Student: The binder covers a patch of strands and a neighboring helical stretch on a BFN domain-containing protein from Katanobacteria.

The target sequence is: MINHVIGLFRCTAHPNYRQIFLKNINETATPHGIDYTLYFQVLGENVYIPIDIPRESGQRLMLMREKAHYPRPHVYDTMKRVILCLGGAPKAVLLAMYSGGIYYTFMQVERGNKSFEIDTKFVDAISMAIVCKLPIFVEQNLCKILGVNIDQELEGFMFSSLDS

The starting minibinder is: HSKEEEIEELEEIIRFLKKSLKIYQKELMRLAKEREEFKKDPNADPEEREEVEVEIAIVFHIIANLKKAIAELEEKKKKLEQ

Predicted complex (target, then binder):
């Protein structure tokens, strides 16, 4: 409860995690086609985490974020309904690790007094976060590795431009 | 295709990527100036200010990817020329 009252405090339920927010899904035209990138902002910081994703996943996430009308439930709507029907509640998405080109992600689900961390593909976990309006967290060391500090990067760019 | 045809194809792609890089570097300079204008304006819309920061993050990532792609293609070309 307290974790979400003010946008500047850390999540006490996940002490080694930083909360992040999906701010943008960007399409970029390249010679090889259209690339999709998710941009997350770290809570309370001018730090962004860009994560490149496959084209199909990017197209799907853009439609889901815009709340596009679907005549039939999407698989993530069905997953949400199954969890709820069995007495569970999805609670969070945890981006835990990056290794070998893979983002290892867990969906946290609670049922009664039990808590489960379900191994979930990154794009599916983000899809569930959109459908279920879940908070997203990144492990603190991974956050440091992936994060791009805008102030620091602009300073570096300005010095490089003067040397060109 | 011949070795020389491969080199020519790489050179054309590299030229295209370098042209794109310069365009995005100019866009980053424009965004940096816009960001400074928002800092000076006490009446600036907080949502517009945040949007500029997101746009800067996007352009930085595109520039980083272009630089990486150029470096990889130049290395590939250098190996073919040996």
């Amino acid at each position: 409860m307290i974790n979400h009252v003010i946008g500047l405090f850390r999540c006490t339920a996940h002490p080694n995690y930083r909360q992040i927010f999906l701010k943008n899904i960007n399409e970029t035209a390249t010679p090889h086609g259209i690339d999709y990138t998710l941009y997350f902002q770290v809570l309370g910081e001018n730090v962004y985490i860009p994560i490149d994703i496959p084209r199909e996943s990017g197209q799907r996430l853009m439609l889901m974020r815009e709340k596009a009308h679907y005549p039939r439930p999407h698989v993530y709507d069905t997953m949400k309904r199954v969890i709820l029907c069995l007495g569970g509640a999805p609670k969070a998405v945890l981006l835990a690790m990056y290794s070998g080109g893979i983002y290892y992600t867990f969906m946290q689900v609670e049922r009664g007094n039990k808590s489960f961390e379900i191994d979930t593909k990154f794009v599916d976990a983000i899809s569930m976060a959109i459908v279920c309006k879940l908070p997203i967290f990144v492990e603190q060391n991974l956050c440091k590795i992936l994060g791009v500090n805008i102030d620091q990067e602009l300073e570096g760019f300005m010095f490089s431009s003067l040397d060109s | 295709h011949s070795k020389e045809e491969e080199i020519e194809e790489l050179e054309e792609i590299i030229r295209f990527l370098k042209k794109s890089l310069k365009i995005y570097q100019k866009e980053l300079m424009r965004l940096a100036k816009e960001r400074e204008e928002f800092k000076k304006d006490p009446n600036a819309d907080p949502e517009e200010r945040e949007e500029v920061e997101v746009e800067i993050a996007i352009v930085f990532h595109i520039i980083a990817n272009l630089k990486k792609a150029i470096a990889e293609l130049e290395e590939k070309k250098k190996k073919l020329e040996q």

How do they meet?

Tutor: The complexes are modeled, and the binding outcomes are predicted from them rather than measured. The binder's first helix lies against target L154, F157 and M158. Its second helix crosses the strands, around target Y39 and Y48.

Student: What happens with V54A+I62F?

Tutor: This candidate is predicted to bind far worse than the start. In the second helix, V54 originally touches target N24 and Y48, and I62 touches target T28. Alanine removes bulk while phenylalanine adds it, but no reliable bound arrangement emerges to show which matters. The start remains the running best.

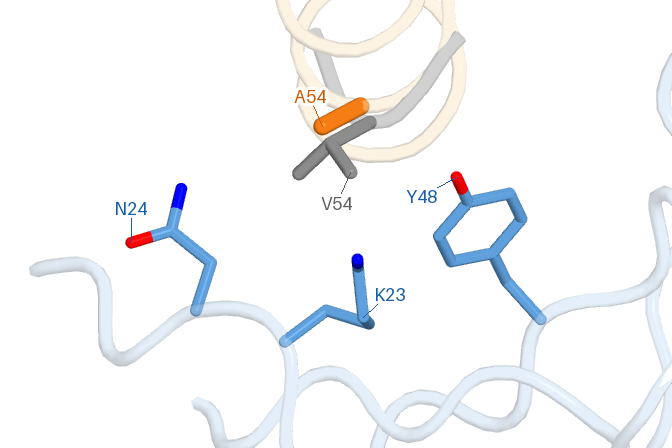
V54A is shown with the old side chain gray, the new one orange, and target K23, N24 and Y48 blue. The close-ups each come from a single predicted structure, whose polar contacts are dashed; the text follows the consensus of the predictions, so the two can differ.

Student: And V54E+A57V?

Tutor: These swaps are predicted to diminish binding and are dropped. V57 reaches beyond target Y48 to Y39 and I150, but E54 loses target N24. Nearby, binder E53 loses its hydrogen bond to target N46, so the added bulk or charge may unsettle the second helix's fit.

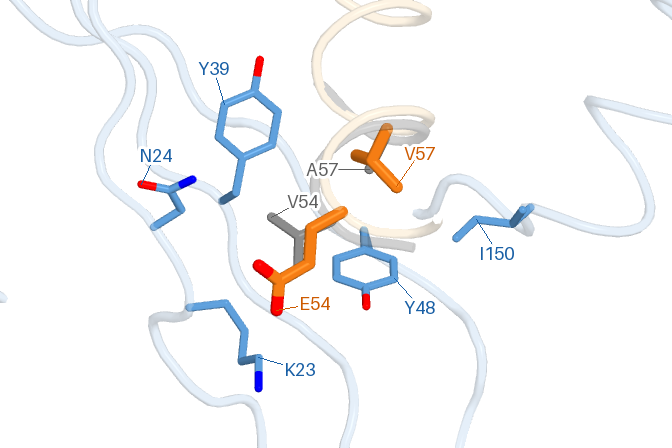
V54E+A57V appears with target K23, N24, Y39, Y48 and I150.

Student: How does R35Q+N65D fare?

Tutor: It is predicted to bind much worse, so the start stays. Glutamine cannot keep the salt bridge from first-helix R35 to target D151, and D65 puts an acid where asparagine grazed target D52. Charge is a plausible cause, though the modeled complex is too uncertain to tell.

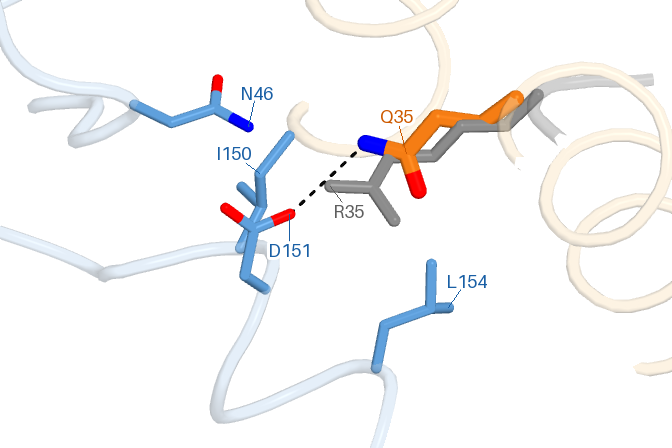
R35Q is drawn beside target N46, I150, D151 and L154.

Student: What about F16R+H61Y?

Tutor: The pair is predicted to boost binding and becomes the running best. Like histidine, Y61 touches target T37, Y39 and P50 and hydrogen-bonds to D52, but it also packs against that aspartate. Binder positions 16 and 17 lose contact with target P31. The larger ring may fill its site better, although neither swap is tested alone.

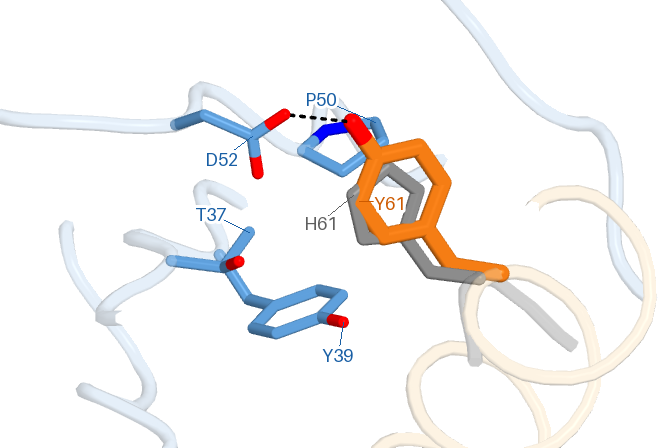
H61Y is shown among target T37, Y39, P50 and D52.

Student: What does F60L+A69Y do?

Tutor: This candidate is predicted to bind better, and both swaps carry forward. L60 touches target E153, as phenylalanine did. Farther along the second helix, Y69 reaches target P31, whereas alanine had no lasting contact. Aromatic rings often sit well against proline, which could explain the gain.

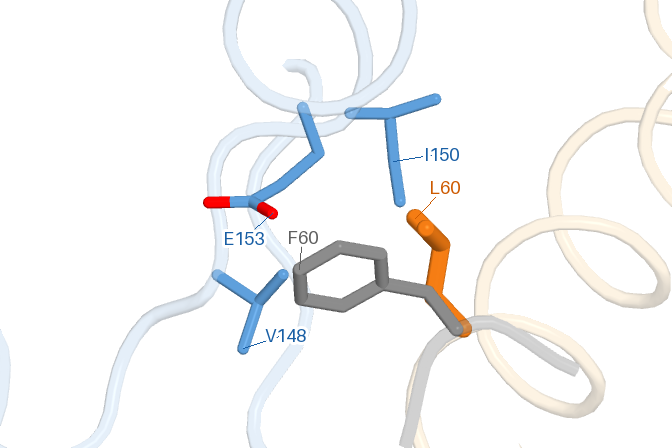
F60L appears beside target V148, I150 and E153.

Student: And Q25L+A57G?

Tutor: It is predicted to diminish binding sharply, leaving the running best unchanged. L25 keeps glutamine's contact with target F157. G57 loses target Y48 and only brushes Y39 and I150. Removing alanine's methyl group probably costs both packing and helix stability.

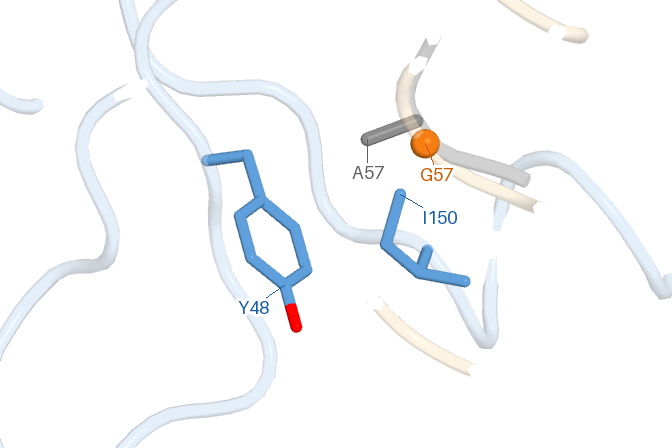
A57G is drawn with target Y48 and I150.

Student: What comes of R35E+L60F?

Tutor: That candidate is predicted to bind worse and is set aside. Position 60 touches target E153 either way, but E35 replaces the salt bridge to target D151 with a nearby like charge. Binder K39 picks up a bridge to that aspartate, apparently without making up the loss.

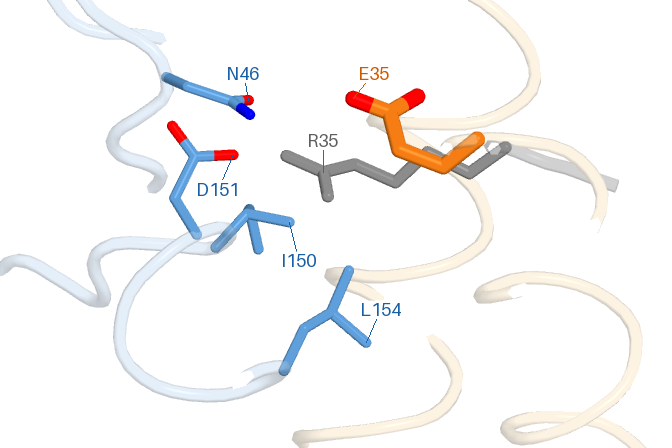
R35E is shown with target N46, I150, D151 and L154.

Student: How about M29L+I56Q+I58V?

Tutor: Together they are predicted to diminish binding, so none is kept. L29 preserves the contacts with target F157 and M158. Polar Q56 keeps target I150 but loses L154, while the shorter V58 keeps target Y39 but loses N24 and N26. Thinner packing along the second helix may be responsible.

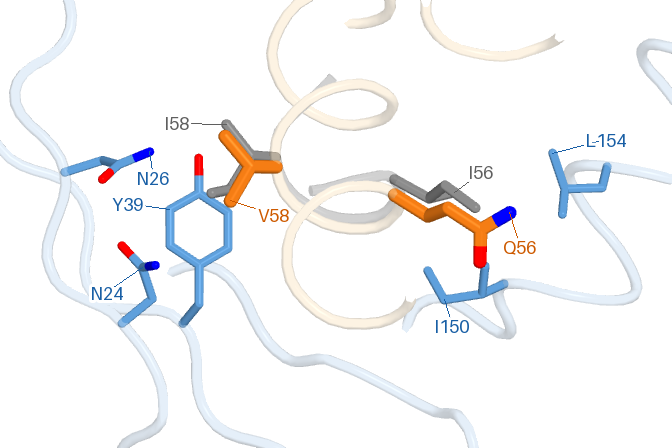
I56Q+I58V appears with target N24, N26, Y39, I150 and L154.

Student: What happens with L28M+Y61F?

Tutor: It is predicted to bind far worse than the running best, which stays. M28 meets target L154 and F157 just as leucine did. F61 retains tyrosine's packing partners but lacks the hydroxyl that bonds to target D52. That suggests the hydrogen bond matters, though methionine could contribute to the loss.

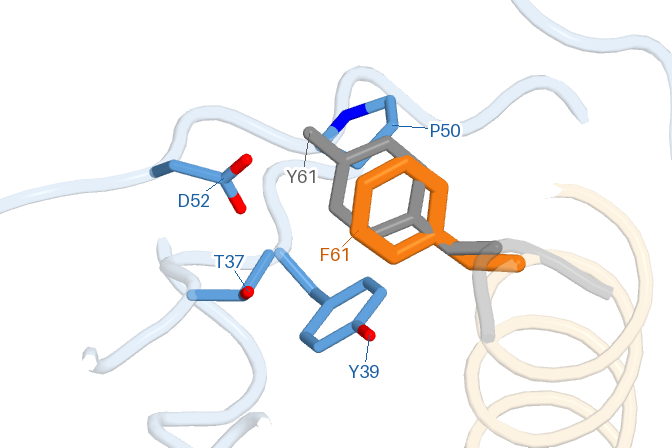
Y61F is drawn among target T37, Y39, P50 and D52.

Student: And A32L+R35K+L60Y?

Tutor: These swaps are predicted to diminish binding greatly and are discarded. L32 packs against target L154, which alanine only grazed, K35 keeps the salt bridge, and Y60 adds target V148 and a hydrogen bond to E153. However, binder M29 loses target M158, and binder I56 loses target I150 and L154. The larger side chains may pry existing hydrophobic contacts apart.

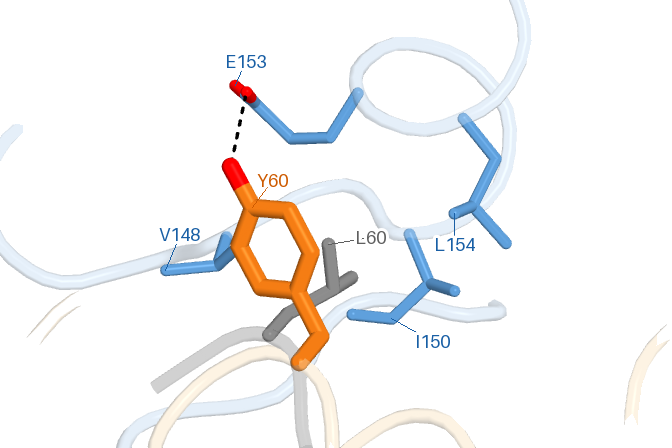
L60Y is shown beside target V148, I150, E153 and L154.

Student: What does E50H+A57Y do?

Tutor: This candidate is predicted to bind much worse and goes no further. Histidine removes the acid that pairs with target K23, and tyrosine may not fit where A57 rests against target Y48. Both explanations are tentative, since the binder cannot be placed with confidence.

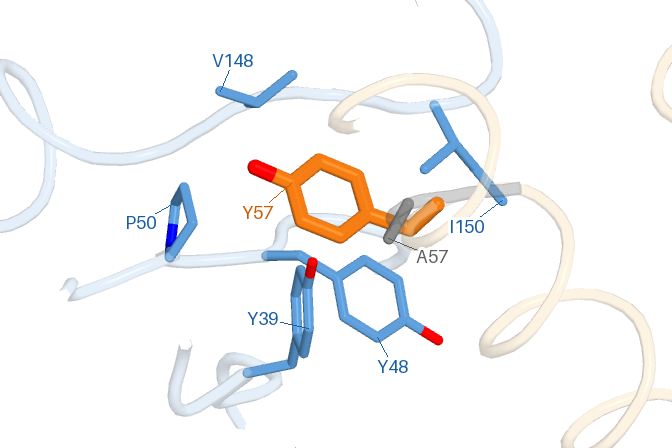
A57Y appears with target Y39, Y48, P50, V148 and I150.

Student: How does R49V+E50D+E53Q fare?

Tutor: It is predicted to bind better, making it the running best. The shorter D50 keeps the salt bridge to target K23. Q53 retains the hydrogen bond to target N46 and shifts its packing from Y48 to I150. Position 49 has no stable target contact before or after. Binder A32 now meets target L154 and binder L60 meets target I150, so a closer fit against the helical stretch may help.

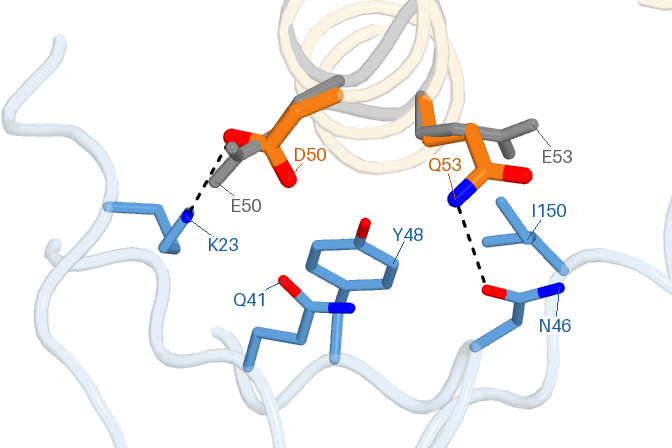
E50D+E53Q is drawn with target K23, Q41, N46, Y48 and I150.

Student: What about L28M+R35F?

Tutor: The pair is predicted to diminish binding and is not kept. M28 again preserves contact with target L154 and F157. F35 trades the salt bridge with target D151 for packing against L154, seemingly a poor exchange, although methionine's share is unresolved.

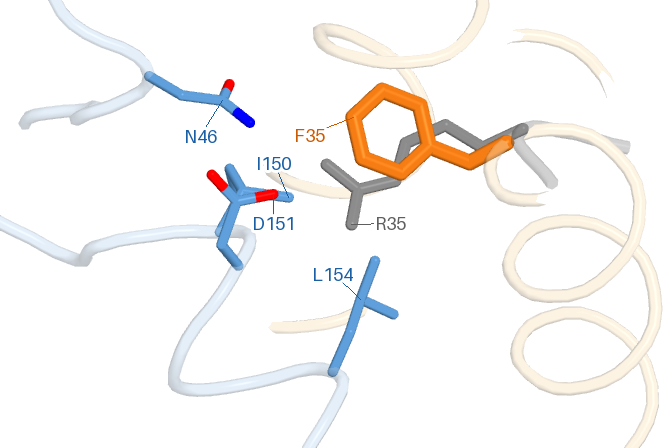
R35F is shown beside target N46, I150, D151 and L154.

Student: And A57L+Y61V?

Tutor: That candidate is predicted to bind far worse, so the running best holds. L57 adds target Y39 and V148 to its Y48 contact, but V61 loses target T37 and D52, including the hydrogen bond. Valine is probably too short to span this site, and leucine may displace its neighbors, since binder Q53 and I56 both lose target I150.

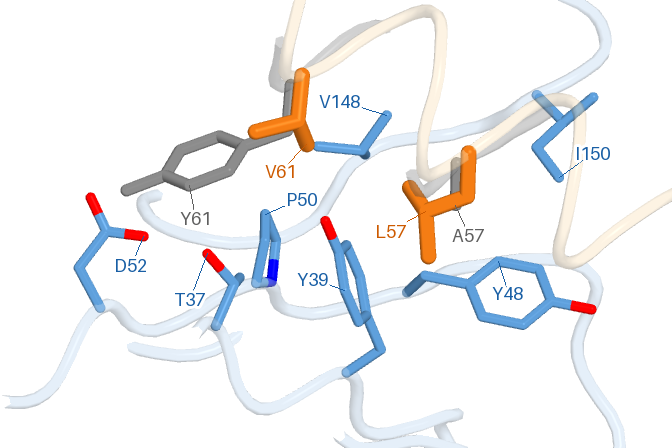
A57L+Y61V appears with target T37, Y39, Y48, P50, D52, V148 and I150.

Student: What comes of R35L+I58L?

Tutor: It is predicted to diminish binding steeply, and neither swap stays. L35 gives up the bridge to target D151 and hardly reaches L154, although binder K39 again forms a substitute bridge. L58 keeps target Y39 while exchanging N24 for N26. Losing arginine, altering the branching at 58, or both could be the cause.

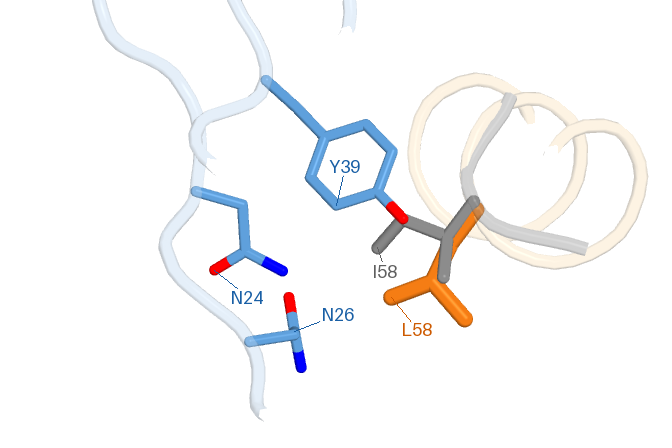
I58L is drawn beside target N24, N26 and Y39.

Student: How about M29A+V54I?

Tutor: This candidate is predicted to bind about as well as the running best and does not replace it. A29 keeps target F157 but loses M158, while I54 adds target Y39 and Y48 to valine's contacts with K23 and N24. The effects may cancel, or both may be small.

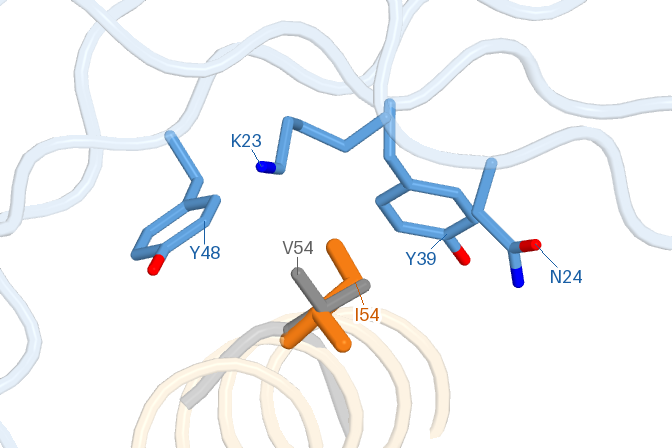
V54I is shown with target K23, N24, Y39 and Y48.

Student: Where does that leave the design?

Tutor: The overall best carries F16R+R49V+E50D+E53Q+F60L+H61Y+A69Y and is predicted to bind far better than the start, with a confidently modeled interface.

Its sequence is: HSKEEEIEELEEIIRRLKKSLKIYQKELMRLAKEREEFKKDPNADPEEVDEVQVEIAIVLYIIANLKKYIAELEEKKKKLEQ

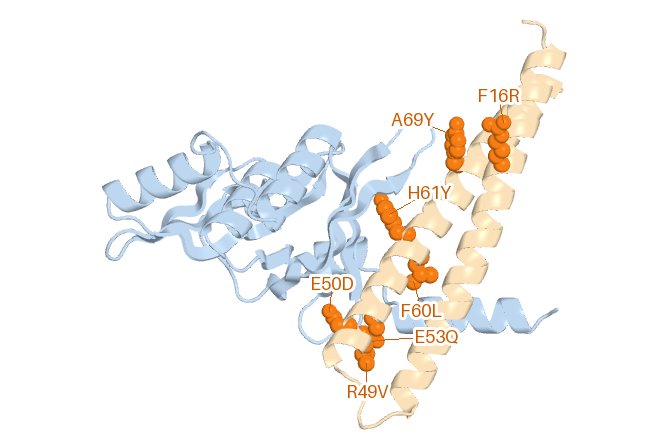
The whole final complex shows the target in pale blue and the binder in pale orange, with side chains that differ from the start as orange spheres.

Student: What does this target want from a binder?

Tutor: Because the swaps come in groups, preferences at single positions are inferences. Over the strands, the predictions favor tyrosine at binder position 61, with a ring for packing and a hydroxyl for target D52. They favor small alanine at 57, surrounded by branched hydrophobic side chains: valine or isoleucine at 54, isoleucine at 56 and 58, and leucine at 60. Binder L28 and M29 cover target L154, F157 and M158, while binder Y69 reaches target P31.

Around that packing, they favor arginine at 35 for target D151, an acid at 50 for target K23, and glutamine at 53 for target N46. They disfavor candidates that replace R35, put glycine or larger side chains at 57, remove the hydrogen bond at 61, or gain new contacts at the expense of binder I56's hydrophobic packing.